# Designing an antibody Fv against a Clostridioides difficile amidase

The target, N-acetylmuramoyl-L-alanine amidase from Clostridioides difficile: FTSIHYNASDTTGHGVEVFYKLKDKNGGTTKTVATNILNRILEKFKLTNRGIKTRVLPSDSTKDYLYVLRSNDMPAVLVECAFLDNENDMSLINSSAKVKEMGTQIGKGIEDSLK

The starting antibody Fv: VH: QVQLTESGPGLVAPSQSLSITCTVSGFSLTSSDVHWVRQPPGKGLEWLVVIEYDDDKYYNSALKSRLSISKDNSKSQVFLKMNSLQTDDTAMYYCARLLSRNYWGQGTTLTVSS VL: DIELTQSPATLSVTPGDSVSLSCRASQSVYYNLHWYQQKSHESPRLLIKYADELESGIPSRFSGSGSGTDFTLSINSVETEDFGMYFCQQANDQRNTFGGGTKLEIK

Folding the sequences together gives this model.
Amino acid sequence: FTSIHYNASDTTGHGVEVFYKLKDKNGGTTKTVATNILNRILEKFKLTNRGIKTRVLPSDSTKDYLYVLRSNDMPAVLVECAFLDNENDMSLINSSAKVKEMGTQIGKGIEDSLK
Amino acid sequence: QVQLTESGPGLVAPSQSLSITCTVSGFSLTSSDVHWVRQPPGKGLEWLVVIEYDDDKYYNSALKSRLSISKDNSKSQVFLKMNSLQTDDTAMYYCARLLSRNYWGQGTTLTVSS
Amino acid sequence: DIELTQSPATLSVTPGDSVSLSCRASQSVYYNLHWYQQKSHESPRLLIKYADELESGIPSRFSGSGSGTDFTLSINSVETEDFGMYFCQQANDQRNTFGGGTKLEIK
């Protein structure tokens, strides 16, 4: 399961991060999937590498902050892209070729993880 | 307009601690990362640490045991601390917003001398 | 930490010459390699981002190329204001690294 978020900001850094499940922090399926997805994206997209991350729920440090990771027993990751200005974000988002290329690289990262 | 301004003690004795503040304007610390970079006189740039928009921190491995970083988002301030100063910590210290819209402060000179 | 090796350490040229500066990474940094210029007593200035993207306001005589581990900064027809230090920086690891620098000086 892979969720993709695009975030636009006039002042936000230009980068990509992939969140994976807290249970895999010391190694595991979602960490491997996150790593492989991130590497494939960085191969083709000029984005700052913000790394693979976990984030805990403020009220319970044993649970994932992100609902899609907390609520899903299947292997799940979330890809988040942060972009610096609206013109750059529009060229990345409004290009169907770039959207398809992002999906292709995510797919390749998932395939790498099945080997 | 985007600005970063460093302020620090200037002169510090060996074995003491450094505290430098980076005050930013023109952007929010909740949406941008801030880096610290130093440059010894006549030498190259040495990256020290980053504090990311979401408070994640990453350190130069050789200096990690002596460095700490924090920020106050509401005051637009980032704080660098370095312990156990030695004379080879003498350098210009910059805070910077690297990449995207790349901005550097003017730097503040630290001299570590008896 | 990823090491960046810049060569040569010093490059002595006459204005009008064209030059190439090398930066090599100890492991792949993909396109996350950036080039900076620093003149005496100034903060560094970004020239090229993501290996080959010219930063706004930088003259077109500057260009970058490469990916992975081998990167080149080229200056076509060096002008007198171009003399100074040049650094590469990798941001493929959250722990960034700068190269040791190349000094471009007048012959």

Numbering is sequential along each chain. Binder residues are marked heavy or light; unmarked residues belong to the target. Every structure and outcome here is computed, and none has been checked by experiment.

The site spans the T12–H14 loop, E17 on a strand, helical L42 and E43, the stretch from K46 to R55, and L84. Each design is compared with the template, the best design so far, which initially is the starting Fv.

## The CDR3 loops and heavy CDR2

Heavy L99 packs against T48, heavy S100 against L84, and the backbone of light N92 hydrogen-bonds to N49. What follows from L to G at heavy position 99, S to N at heavy 100 and N to D at light 92?

Result: The predicted effect is negative. Heavy N100 reaches H14 and D85, and light D92 keeps the backbone bond, but heavy G99 has no steady contact. Lost packing may contribute, though no substitution is isolated.

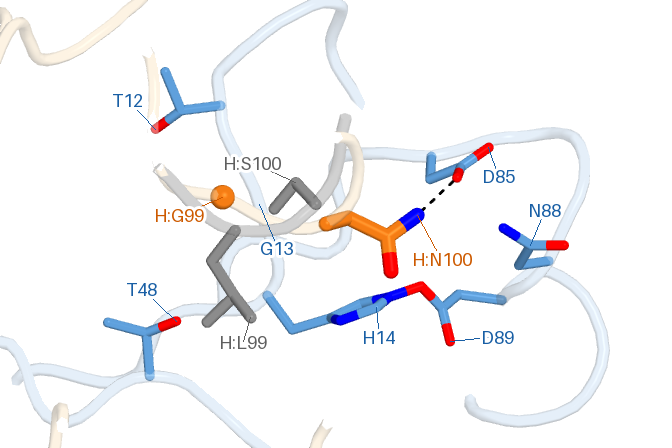
Heavy S to N at 100 and L to G at 99 are shown with T12, H14, T48 and D85, with old side chains gray, new ones orange and target residues blue. Here and below, any dashes link polar atoms that lie close in one sampled model; some don't hold up in repeat predictions, and the text doesn't count them.

Heavy D54 forms salt bridges with K53 and R55 but lies near the like-charged E17. What about D to G at heavy position 54, with S to G at heavy 100, beside L84?

Result: The prediction hardly moves. Heavy G54 loses the bridges, while heavy G100 bonds to T12, backbone to backbone. Heavy D56 picks up R55, so neighboring acids may cover for each other.

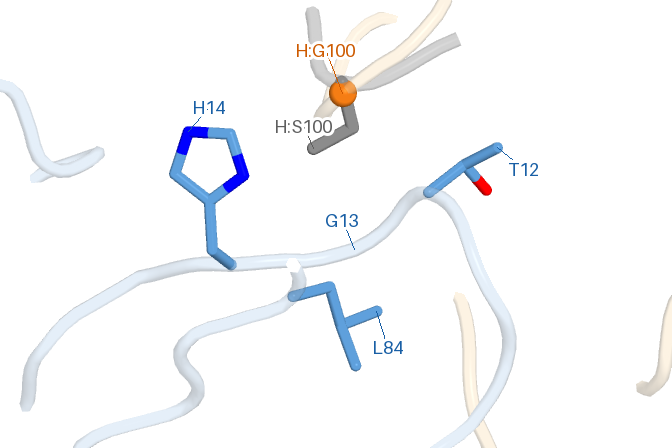
Heavy S to G at 100 is shown with T12, G13, H14 and L84.

## The light chain along L42 to R50

Light E53 packs against K46 and forms a salt bridge with it. How does E to S at light position 53 fare?

Result: The predicted effect is neutral. Serine only grazes K46, but light D52 still pairs with that lysine, which may make the glutamate dispensable.

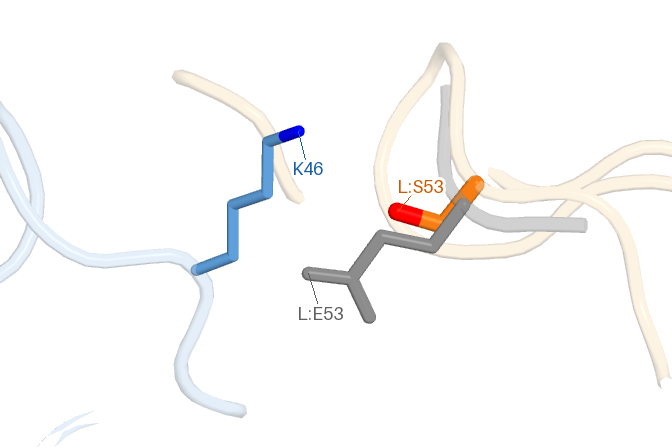
Light E to S at 53 is shown with K46.

Light Y30 rests on L42 and E43, and light Y31 on K46. Light Y50 packs against H14, K46 and L47 and hydrogen-bonds to H14 and T48. What happens with Y to F at light positions 30 and 50, plus Y to R at light 31?

Result: There is little predicted change. All three positions still pack against the target, although light F50 cannot make the hydrogen bonds and light E53 loses K46. The hydroxyls look nonessential, but opposing effects could be cancelling.

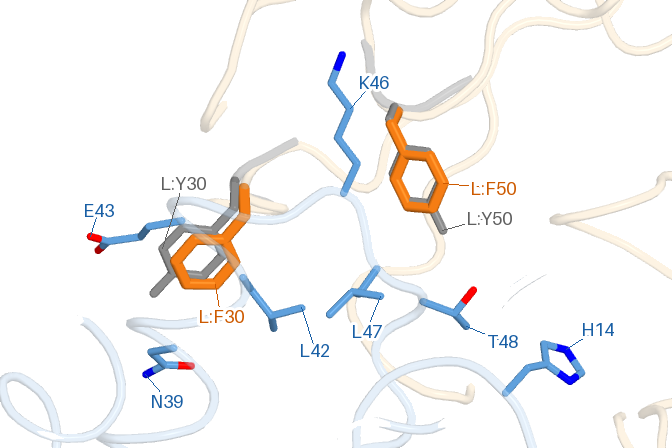
Light Y to F at 50 and at 30 are shown with H14, N39, L42, E43, K46, L47 and T48.

Light N92 bonds to N49 through its backbone. What does N to G at light position 92 do alone?

Result: The predicted effect is positive, and this becomes the template. The backbone bond survives, heavy E52 gains a salt bridge with R50, and light Y30 bonds to N39, while a few other contacts fade. Glycine may let the loop settle more comfortably against N49.

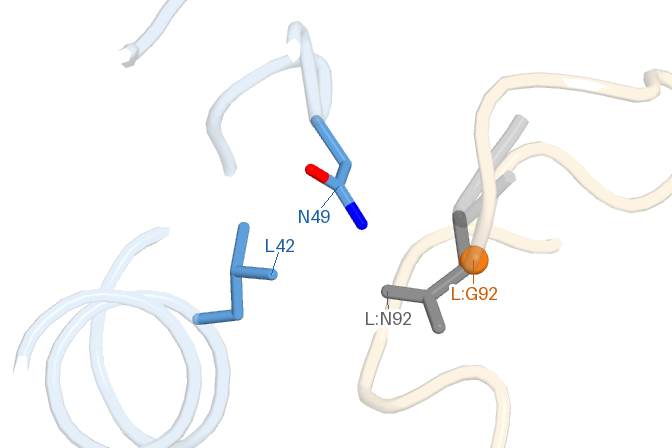
Light N to G at 92 is shown with L42 and N49.

Heavy S100 now just brushes L84, while light Y50 packs against K46 and L47 and bonds to T48. What comes of S to E at heavy position 100 with Y to F at light 50?

Result: The pair has a positive predicted effect, and both substitutions enter the template. Heavy E100 packs against L84, and light F50 holds K46 and L47 without bonding to T48. Glutamate's longer reach may help, but the credit cannot be divided.

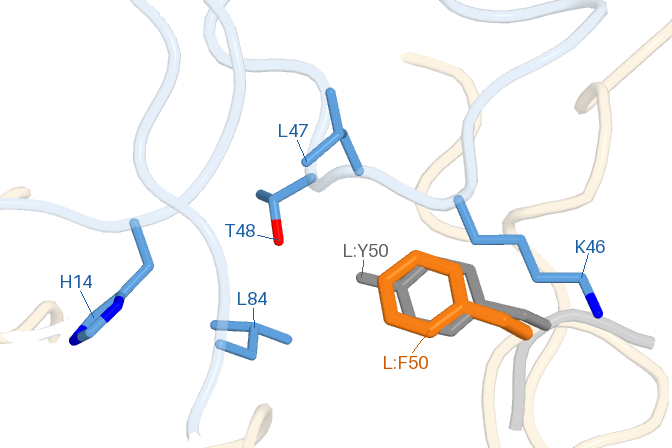
Light Y to F at 50 is shown with H14, K46, L47, T48 and L84.

Light F50 lies against K46 and L47, and light Q94 bonds to N49 and packs against R50. How do F to Y at light position 50 and Q to R at light 94 compare?

Result: Here the predicted effect is negative. Tyrosine restores hydrogen bonds to H14 and T48. Arginine meets the R50 backbone and G51, but gives up N49 and brings positive charge near R50. Either substitution could be responsible; added hydrogen bonds do not guarantee a gain.

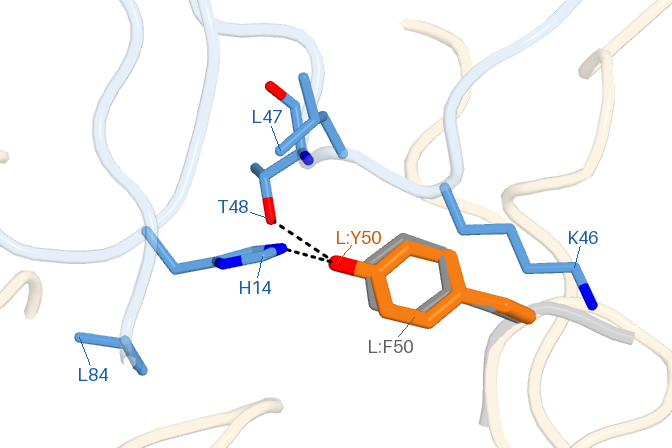
Light F to Y at 50 is shown with H14, K46, L47, T48 and L84.

## The CDR1 loops and their surroundings

Heavy T30 has no steady target contact, and light Y31 packs against E43, K44 and K46. Does T to S at heavy position 30, with Y to F at light 31, matter?

Result: The predicted effect is negligible, so the template stays. Heavy S30 remains out of contact, and light F31 keeps K44 and K46, suggesting that the hydroxyl adds little.

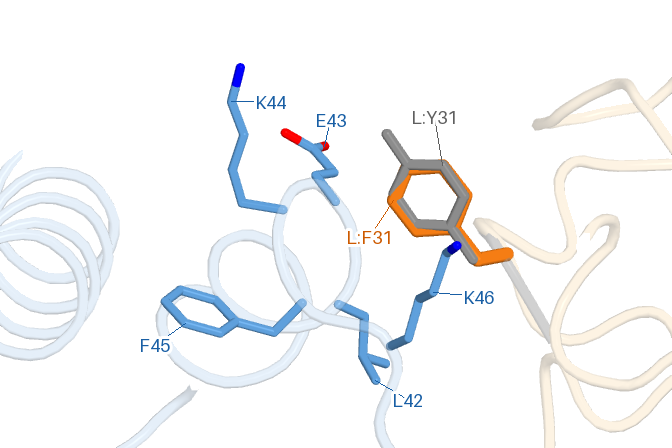
Light Y to F at 31 is shown with L42, E43, K44, F45 and K46.

Neither heavy S32 nor heavy N102 steadily touches the target, while light Y30 bonds to N39 and rests on L42 and E43. What about S to Y at heavy position 32, N to D at heavy 102 and Y to N at light 30?

Result: The predicted effect is positive, and all three are carried forward. Light N30 keeps L42 and E43 but loses N39, and neither heavy residue gains a contact. The contacts do not explain the improvement; an indirect effect on loop shape is possible.

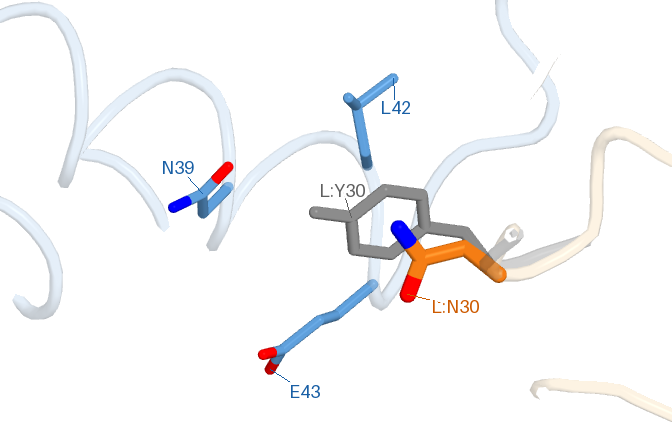
Light Y to N at 30 is shown with N39, L42 and E43.

## Around K46, N49 and R50

Light E53 still packs and pairs with K46. What does the shortening from E to D at light position 53 do?

Result: The prediction is essentially unchanged. Aspartate keeps both the packing and the salt bridge, probably because the flexible lysine accommodates either length.

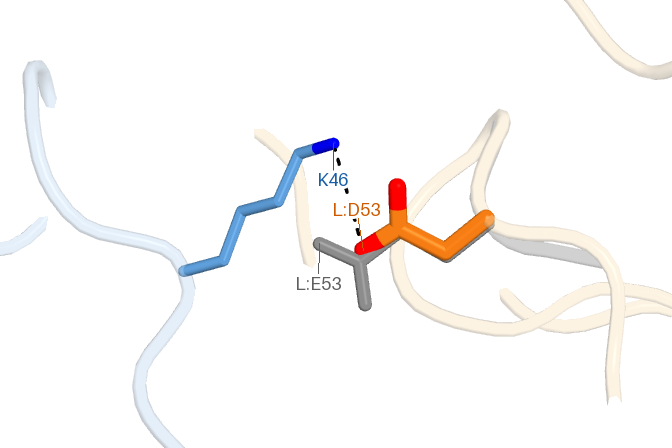
Light E to D at 53 is shown with K46.

Light F50 sits against H14, K46 and L47. How does the interface respond to F to P at light position 50?

Result: The predicted effect is strongly negative. Proline loses that packing and scarcely reaches T48, and even heavy E52 loses its bridge to R50. Removing the aromatic ring probably leaves a gap, and proline's constrained backbone may also distort the loop.

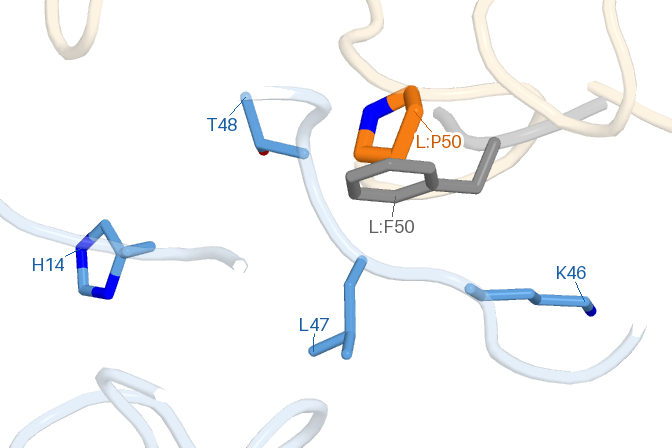
Light F to P at 50 is shown with H14, K46, L47 and T48.

Heavy D33 forms a salt bridge with R50, and light G92 bonds to N49 through its backbone. What follows from D to Q at heavy position 33 and G to N at light 92?

Result: Together they have a negative predicted effect. Light N92 keeps the backbone bond, but heavy Q33 has no steady contact, and heavy E52 loses its bridges to R50 and K53. Weaker charge pairing is a plausible cost, though the design also undoes the favorable glycine substitution.

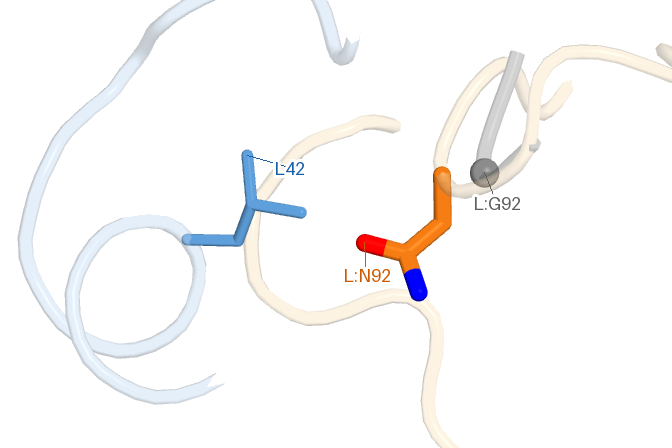
Light G to N at 92 is shown with L42.

## Light CDR1 and CDR2, with heavy CDR3

Light N30 lies against L42 and E43. What does the much bulkier N to W at light position 30 bring?

Result: The predicted effect is neutral. Tryptophan keeps both contacts and extends to N39, so this spot seems to accept bulk without rewarding it.

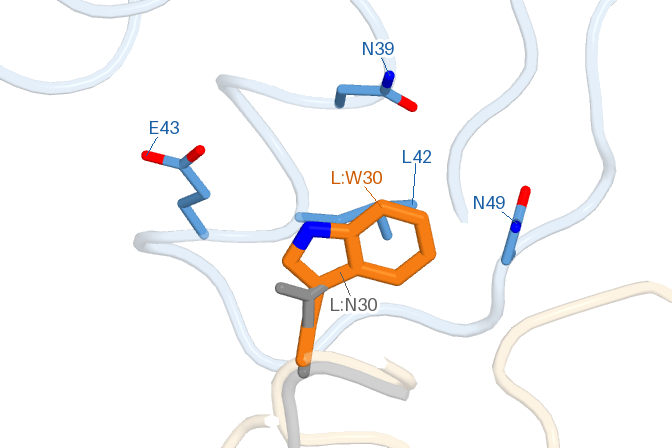
Light N to W at 30 is shown with N39, L42, E43 and N49.

Heavy L99 grazes T48, light Y31 packs against K46, and light F50 against H14, K46 and L47. What about L to I at heavy position 99, Y to S at light 31 and F to W at light 50?

Result: The design is predicted to be level with the template. Heavy I99 meets H14, light S31 nearly lets go of K46, and light W50 retains K46 and L47. Another aromatic ring apparently serves at light 50, at least in this combination.

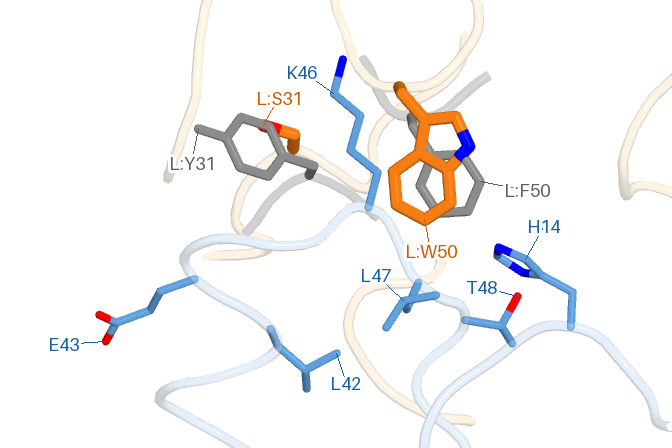
Light F to W at 50 and Y to S at 31 are shown with H14, L42, E43, K46, L47 and T48.

Light E53 offers K46 both packing and an opposite charge. How does E to W at light position 53 fare?

Result: No clear predicted effect appears. Tryptophan gives up the salt bridge but packs against K46 and L84. As with serine, light D52 may supply enough charge.

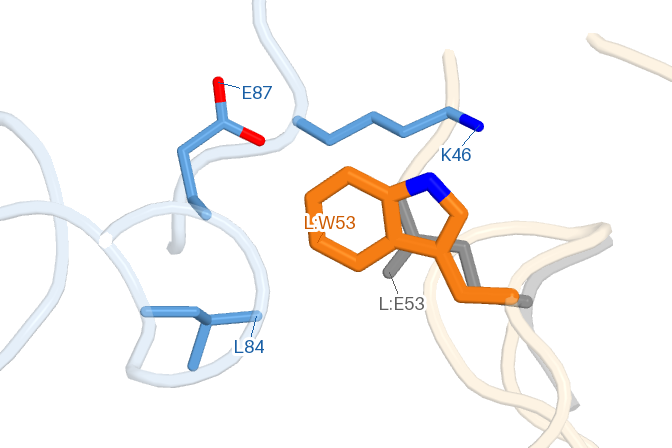
Light E to W at 53 is shown with K46, L84 and E87.

## The interface as a whole

The best design overall is the standing template: VH: QVQLTESGPGLVAPSQSLSITCTVSGFSLTSYDVHWVRQPPGKGLEWLVVIEYDDDKYYNSALKSRLSISKDNSKSQVFLKMNSLQTDDTAMYYCARLLERDYWGQGTTLTVSS VL: DIELTQSPATLSVTPGDSVSLSCRASQSVNYNLHWYQQKSHESPRLLIKFADELESGIPSRFSGSGSGTDFTLSINSVETEDFGMYFCQQAGDQRNTFGGGTKLEIK

It carries heavy Y32, E100 and D102, and light N30, F50 and G92. It is predicted to be far better than the start, although confidence in the modelled interface is only moderate.

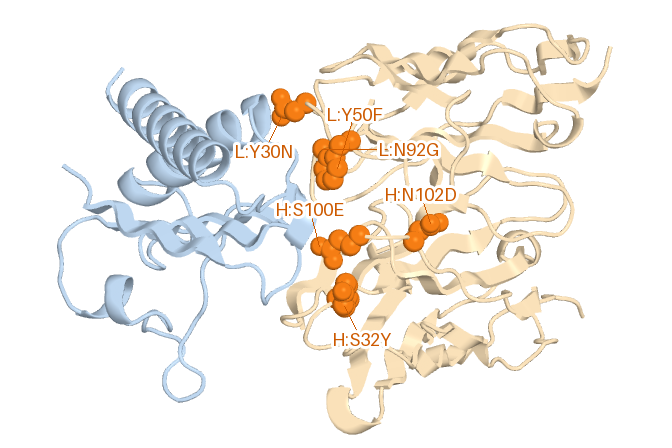
The whole final complex is shown with the target pale blue, the binder pale orange and side chains that differ from the start as orange spheres.

The predictions favor acidic residues facing the target's basic side chains: heavy D33 and E52 at R50, heavy E52, D54 and D56 around K53 and R55, and light D52 at K46. They favor an aromatic ring at light 50 against K46 and L47, and glycine at light 92, whose backbone meets N49. Heavy E100 against H14 and L84 is supported only as part of a pair. Heavy Y53, which bonds to E17, and light N32, which bonds to the L47 backbone, also carry the interface but are never varied.

Light positions 30, 31 and 53 accept varied side chains. The clearest thing to avoid is proline at light 50. Glycine at heavy 99, glutamine at heavy 33 and arginine at light 94 also warrant caution, though each appears only alongside other substitutions in designs predicted to be poorer.